# Editing a nanobody against a GST N-terminal domain-containing protein

The target is a GST N-terminal domain-containing protein.

Target sequence: MGEVVNNMVKLFVTPSCPYCFTLKEFLKEHNIKFKEIDVSQNEKVKDELIKKTGKMEVPIVEIEGEIIVGFDKEKICKLLNIKE

Starting nanobody, numbered sequentially along the chain: QVQLQESGGGLVQAGGSLRLSCTTSGFESDNYTLSWFRQAPGEEREFVGAISKGTGSTYYADSVKGRFTISRDNAKNTFYLQMNSLKTEDTAVYYCAALEGILSGNSVILLEYYWGQGTQVTVSS

The two are predicted to dock like this:
Amino acid sequence: MGEVVNNMVKLFVTPSCPYCFTLKEFLKEHNIKFKEIDVSQNEKVKDELIKKTGKMEVPIVEIEGEIIVGFDKEKICKLLNIKE
Amino acid sequence: QVQLQESGGGLVQAGGSLRLSCTTSGFESDNYTLSWFRQAPGEEREFVGAISKGTGSTYYADSVKGRFTISRDNAKNTFYLQMNSLKTEDTAVYYCAALEGILSGNSVILLEYYWGQGTQVTVSS
């Protein structure tokens, strides 16, 4: 296999969100490392999410500074070079 | 107001089964996901599984897949966690929680998160 690119991938999620669960499973399937930030239990994180994205939605995917709202599979695959 | 009430916790032998219930009330719509979490002493709260109220779709943490099943009875506004093949590491306080949010394409617009009080499950060897 090729080199595993050390991309910073952050997920702003809640555990109960169905798209958040599906997104995490997709990334695990493709061996993508990510940092998970649970917005459900911290009002400061929620406020930072709104500041950063203008939205109170999950999941939010941040890939090397680029913000993606929702499980936009096509855009995520393009940014992470995942072939589906 | 939204209320969540767990019941069904108790002591059970390893290899046994137990069913937890979560009775819900006060929701204005079916735009919520019901979840089960658990927390063992000294550990962080762990996601167990969830069911969408509207669609009935279920999903589970890897640690419980194939052993735990979430179901619903809409007539009773009750959700169940069926726990089979129990192990001592399943010992925890189990919480029912609800995420009220609006499904929007591939995301959820967050409204409110609600928690029950928890019910103790103890699995003895």

All structures and binding outcomes here are computed predictions, with no experiment behind them.

## Round 1: V108I

With V108I, the binder is predicted to bind the target more readily. In the binder's CDR3 loop, Val108 rests against target Cys17 and Tyr19 and makes a main-chain hydrogen bond with target Val58. Isoleucine keeps all of this and also reaches target Pro18, while binder Leu103 gains contact with target Tyr19. The slightly larger branched side chain probably fills this nonpolar patch better. V108I is carried forward.

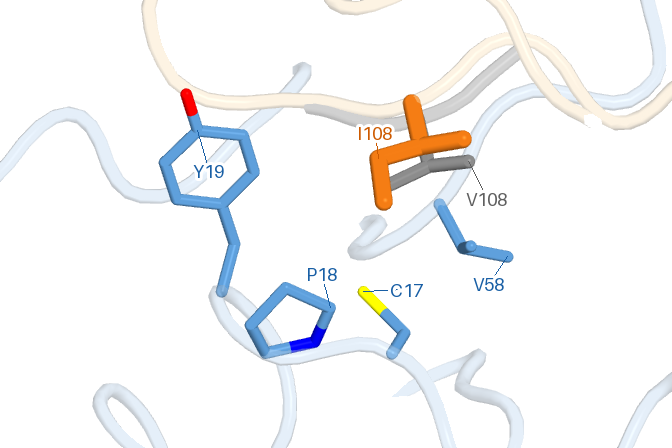
V108I, with the old side chain in gray, the new one in orange, and target Cys17, Pro18, Tyr19 and Val58 in blue. The close-ups each come from a single predicted structure, whose polar contacts are dashed; the discussion ignores those that don't recur across predictions.

## Round 2: L110W

In the model, L110W appears to compromise binding severely. Binder Leu110, in CDR3, lies against target Thr14, Met56 and Val58, and its backbone pairs with that of Met56. The tryptophan variant cannot be placed reliably on the target. Its bulky ring may not fit where the backbones come so close.

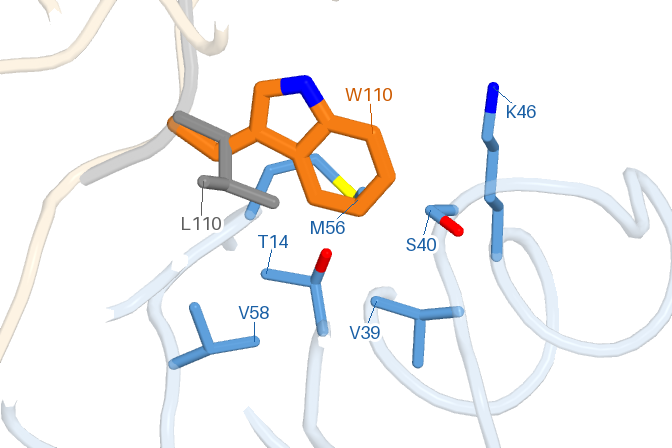
L110W among target residues including Thr14, Met56 and Val58.

## Round 3: L99H

Predicted affinity for the L99H variant goes down sharply. Leu99 of the binder's CDR3 only grazes target Thr14, Ser16 and Cys17, yet with histidine no trustworthy complex emerges. Such light contacts hardly explain so large a loss.

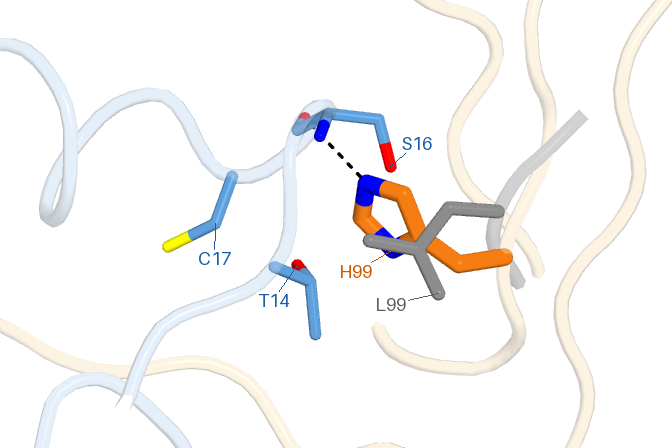
L99H beside target Thr14, Ser16 and Cys17.

## Round 4: L99Q

As for L99Q, the binder is expected to hold the target far more loosely. Flexible glutamine, like histidine, leaves the binding mode unresolved. Both are more polar than leucine, which suggests that the binder needs a nonpolar residue here, perhaps to support CDR3 itself.

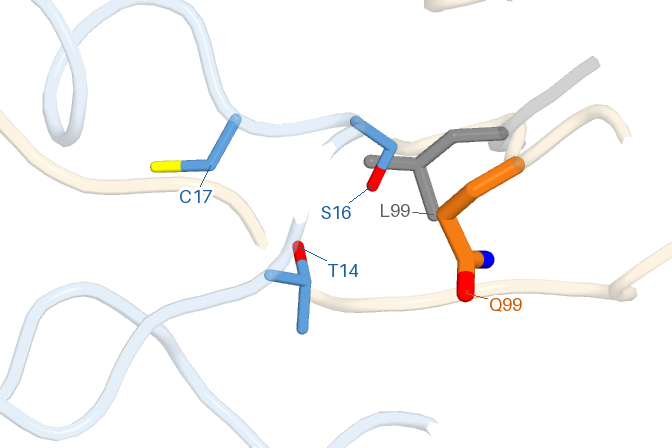
L99Q beside target Thr14, Ser16 and Cys17.

## Round 5: N106G

Computed affinity following N106G turns out much lower. Binder Asn106, in CDR3, sits against target Gly70 and Phe71, and hydrogen bonds to the Phe71 backbone through its own backbone and its side chain. The glycine variant finds no convincing position. Glycine removes the amide and frees the main chain, and either change could undo this anchor.

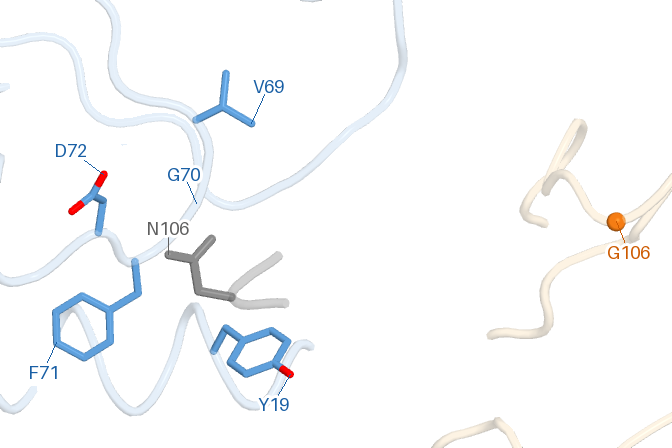
N106G laid onto the earlier design's pose, near target Val69, Gly70, Phe71 and Asp72.

## Round 6: Y113N

After Y113N, the modelled affinity for the target is far lower. Tyr113 of the binder's CDR3 contacts target Thr14 and Ser40 and hydrogen bonds to target Ser16. With asparagine, the arrangement of the complex is uncertain. Asparagine can form hydrogen bonds, but is probably too short to stand in for tyrosine.

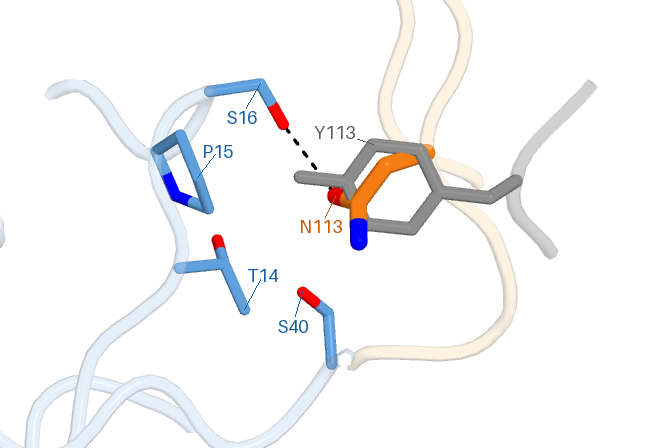
Y113N with target Thr14, Pro15, Ser16 and Ser40.

## Round 7: I108N

With I108N, the binder is predicted to bind much less readily. Binder Ile108 covers target Cys17, Pro18 and Tyr19, whereas the asparagine variant has no dependable placement. The side chains are similar in size, so the likely cost is burying a polar amide on a surface that suits valine and isoleucine.

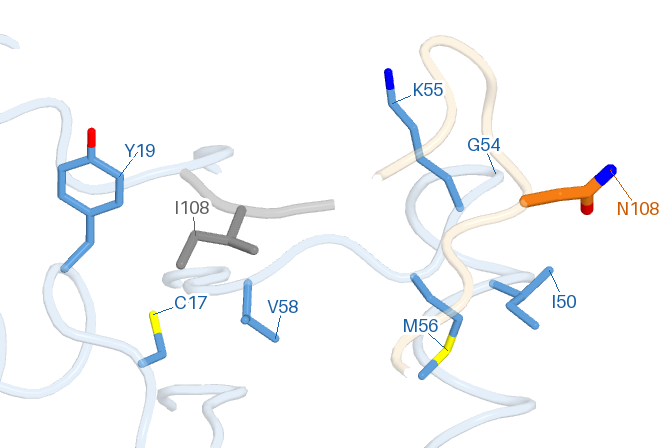
I108N overlaid on the earlier design's pose, with target residues including Cys17, Tyr19 and Val58.

## Round 8: T33V

In the model, T33V appears to boost binding. Thr33, in the binder's CDR1, only brushes target Ser16 and Pro18, and valine settles against them. Replacing a hydroxyl with a methyl preserves the shape and plausibly suits the nonpolar proline ring. The gain comes even though binder Ile108 loses its packing with target Pro18 and Tyr19. The best design so far now carries V108I+T33V.

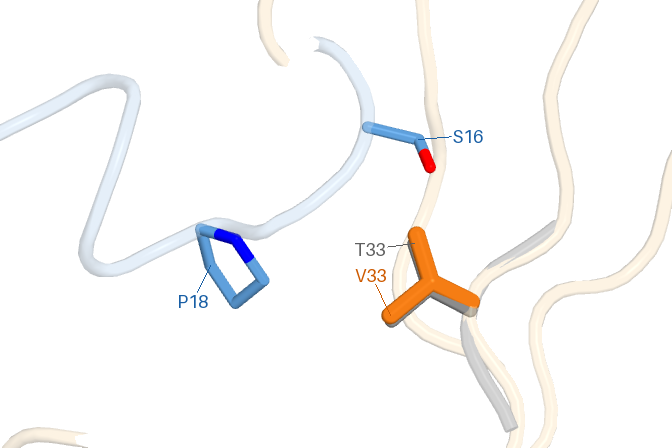
T33V beside target Ser16 and Pro18.

## Round 9: Y113L

Predicted affinity for the Y113L variant falls steeply. Binder Tyr113 now hydrogen bonds to target Thr14 and Ser16 and leans on target Ser40. Leucine yields no reliable complex. Its side chain cannot form hydrogen bonds, so it is probably a poor partner for this hydroxyl-rich patch.

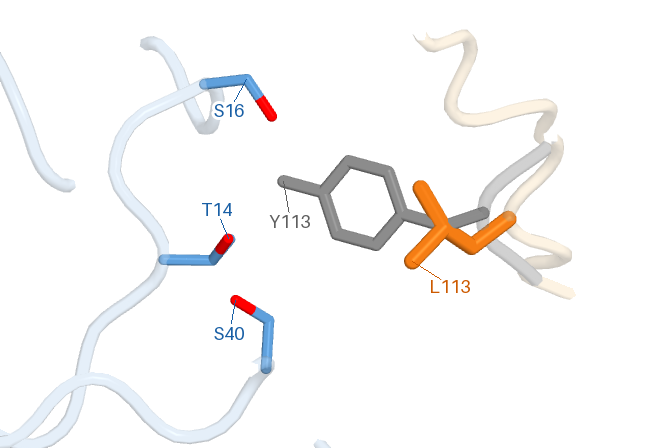
Y113L laid onto the earlier design's pose, with target Thr14, Ser16 and Ser40.

## Round 10: Y113H

Carrying Y113H, the binder is expected to bind more loosely than the best design so far. Histidine loses tyrosine's hydrogen bonds to target Thr14 and Ser16 and only skims target Ser16 and Ser40. A polar ring seems a closer substitute than leucine, but apparently lacks the reach.

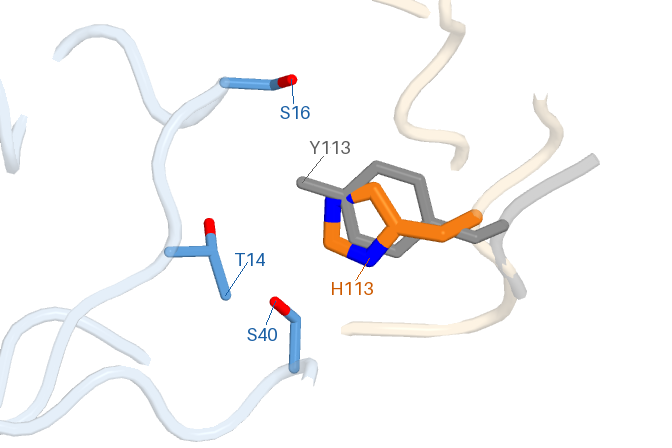
Y113H with target Thr14, Ser16 and Ser40.

## Round 11: S104R

Computed affinity following S104R turns out higher. In the binder's CDR3, the backbone of Ser104 hydrogen bonds to target Tyr19. Arginine gives up that bond and makes only glancing contact with target Glu57. The contacts alone do not explain the gain, although opposite charges can attract without close packing. The best design so far becomes V108I+T33V+S104R.

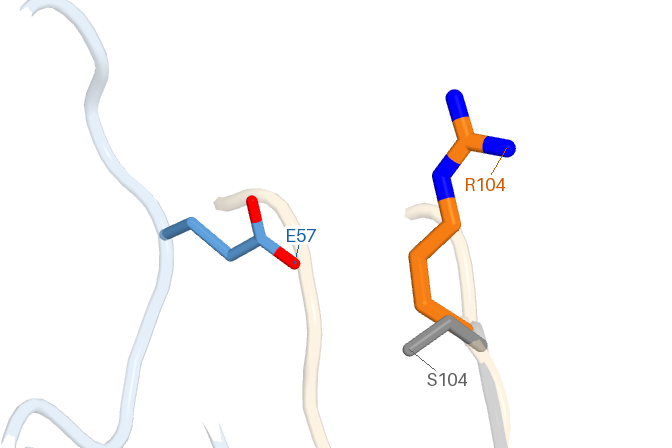
S104R near target Glu57.

## Round 12: K53R

After K53R, the predicted affinity is lower. Neither lysine nor arginine at this position in the binder's CDR2 makes lasting contact with the target, and the charge is unchanged. The contacts offer no explanation.

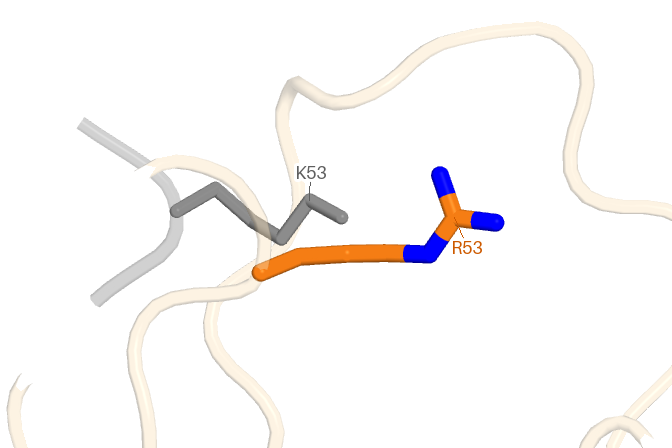
K53R, with no target residue close enough to be drawn.

## Round 13: Y113E

With Y113E, the modelled binder engages the target less readily. Glutamate hydrogen bonds to and rests on target Ser16, but loses tyrosine's contacts with target Thr14 and Ser40. Elsewhere, binder Val33 and Tyr59 stop packing against target Ser16, while binder Phe47 and Ile109 pick up target Phe21 and Lys55, respectively. Glutamate seems to reproduce some of tyrosine's polar role without replacing the broad ring.

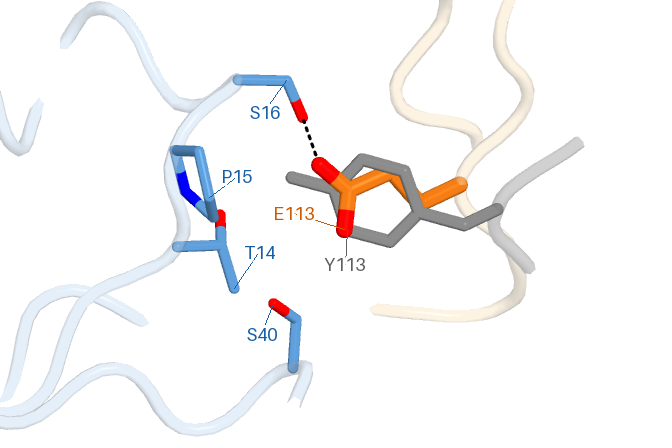
Y113E with target Thr14, Pro15, Ser16 and Ser40.

## Round 14: E112G

In the prediction, E112G appears to weaken binding greatly. Neither Glu112 of the binder's CDR3 nor the glycine replacing it stays in touch with the target. Even so, the binder shifts: its Val33 and Tyr59 lose their packing with target Ser16, and its Leu103 leaves target Tyr19. Glycine may loosen the loop, showing how a residue outside the interface can matter to it.

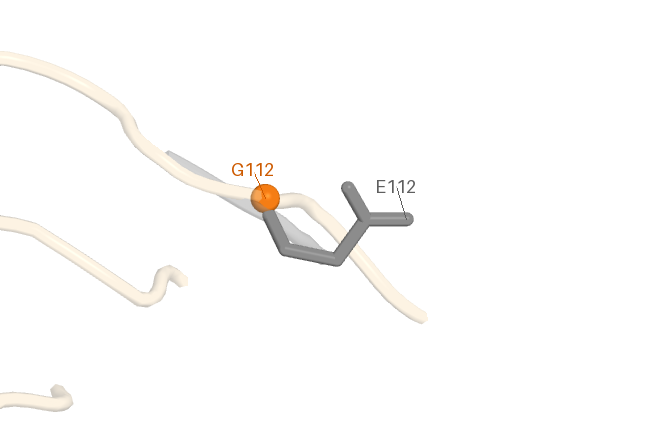
E112G, with no target residue near enough to be shown.

## Round 15: S107K

Predicted affinity for the S107K variant drops a long way. Binder Ser107, in CDR3, nestles against target Glu57 and hydrogen bonds to it. Lysine offers a complementary charge, yet the variant has no well-defined binding mode. The long side chain may not fit where serine does.

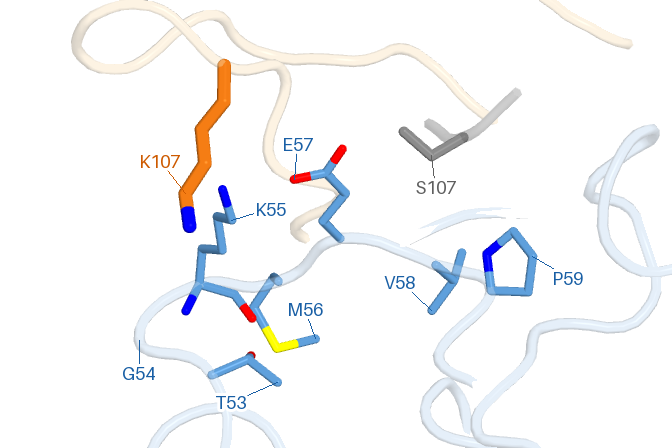
S107K overlaid on the earlier design's pose, near target Lys55, Met56, Glu57 and Val58.

## Round 16: S107D

As for S107D, the binder is expected to bind far more loosely, and again no credible complex results. Aspartate would replace serine's hydrogen bond donor with a negative charge beside target Glu57. Since either charge fares badly, the position probably calls for a small, neutral side chain.

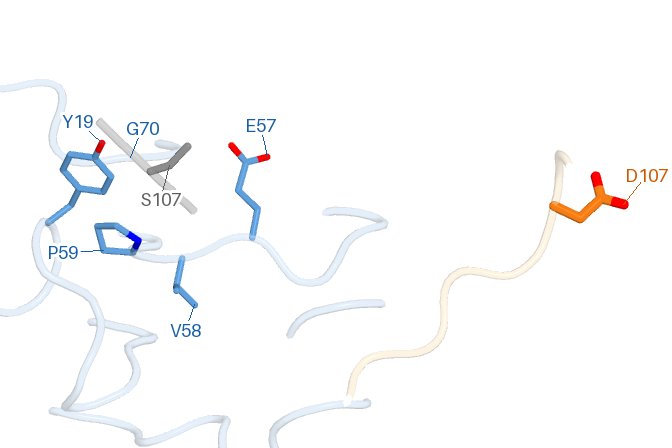
S107D laid onto the earlier design's pose, near target Tyr19, Glu57, Val58 and Pro59.

## Round 17: S35N

Computed affinity following S35N turns out much lower. Ser35, in the binder's CDR1, has only faint contact with target Ser16, whereas asparagine presses against it and forms a hydrogen bond. Binder Tyr113 also gains packing with that serine, while binder Phe47 loses it. The added contacts do not account for the result, though crowding around target Ser16 is one possibility.

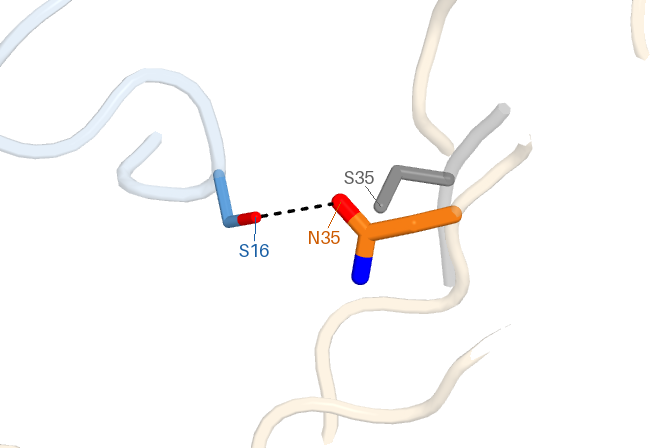
S35N beside target Ser16.

## Round 18: R104H

After R104H, the modelled affinity is far lower. Histidine hydrogen bonds to target Glu57, which binder Arg104 only grazes. Histidine is mostly uncharged at neutral pH, however, and the original serine is uncharged too. Arginine's lead over both suggests that positive charge matters more here than a direct hydrogen bond.

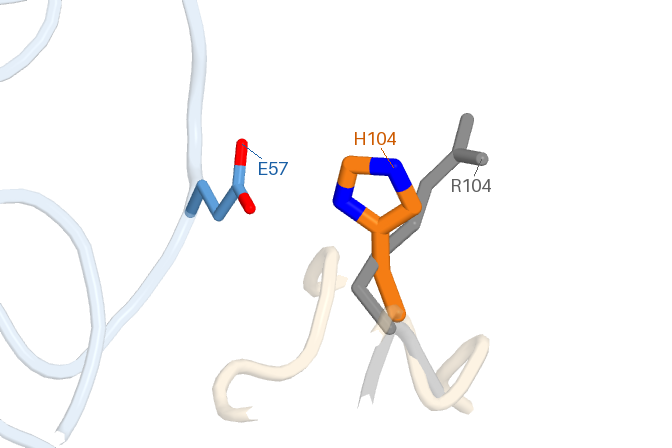
R104H near target Glu57.

## Round 19: Y113L

With Y113L, this time in a design containing Arg104, the binder is predicted to bind much less readily. Unlike in round 9, the variant can be placed on the target. Leucine loses the hydrogen bonds to target Thr14 and Ser16 and scarcely reaches target Ser16 and Ser40. New packing of binder Leu99 against target Ser16 does not compensate. This supports the inference that position 113 needs both reach and a polar tip.

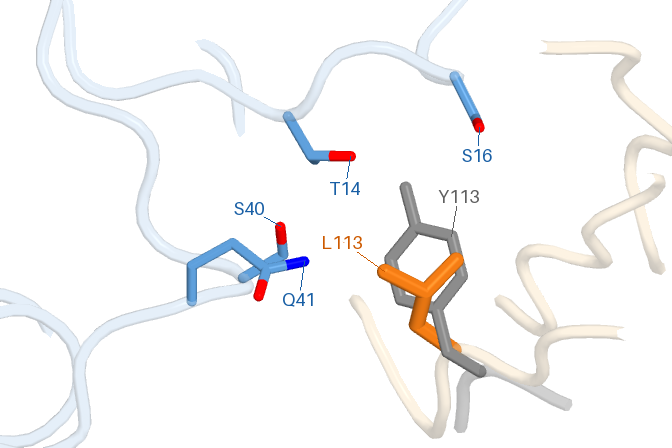
Y113L with target Thr14, Ser16, Ser40 and Gln41.

## The resulting design

The best design overall is V108I+T33V+S104R. It is predicted to bind far better than the starting nanobody, although confidence in its modelled interface is only moderate.

Final sequence: QVQLQESGGGLVQAGGSLRLSCTTSGFESDNYVLSWFRQAPGEEREFVGAISKGTGSTYYADSVKGRFTISRDNAKNTFYLQMNSLKTEDTAVYYCAALEGILRGNSIILLEYYWGQGTQVTVSS

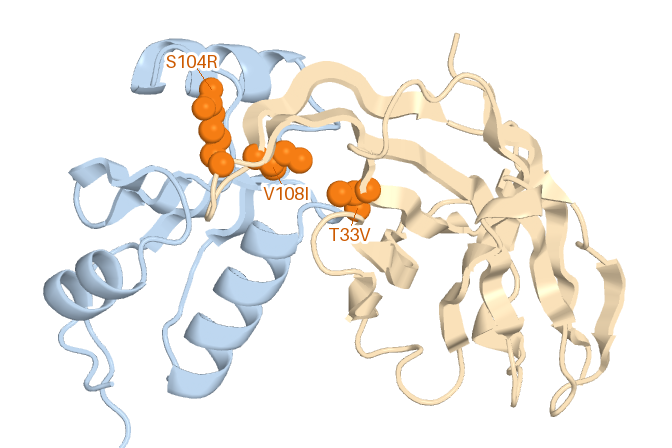
The whole final complex, with the target in pale blue, the binder in pale orange and the side chains changed by V108I+T33V+S104R as orange spheres.

## What this target wants from a binder

The predictions favor a CDR3 that pairs with the target's backbone: binder Asn106 with target Phe71, binder Ile108 with target Val58, and binder Leu110 with target Met56. Along this stretch they prefer an amide at 106, a small hydroxyl at 107 facing target Glu57, and medium-sized aliphatic side chains at 108 and 110. Nearby, binder Leu103 covers target Tyr19, and arginine is preferred at binder position 104, probably for its charge.

The rest of the interface centers on the target's Thr14 to Pro18 segment. Binder Phe37 and Phe47 meet target Pro15, and binder Tyr59 spans target Ser16, Pro18 and Phe21, though no edit tests these aromatics. Here the predictions favor a binder with nonpolar valine at 33, small serine at 35 and leucine at 99. Tyrosine beats every replacement tried at 113, likely because it combines packing with hydrogen bonds to target Thr14 and Ser16.

In the binder, the predictions argue against polar replacements at 99 or 108, great bulk at 110, either charge at 107, glycine at 106 or 112 and, for unclear reasons, arginine at 53. They also warn against judging an edit by a new hydrogen bond alone, since Asn35 and His104 each form such a bond while predicted binding falls sharply.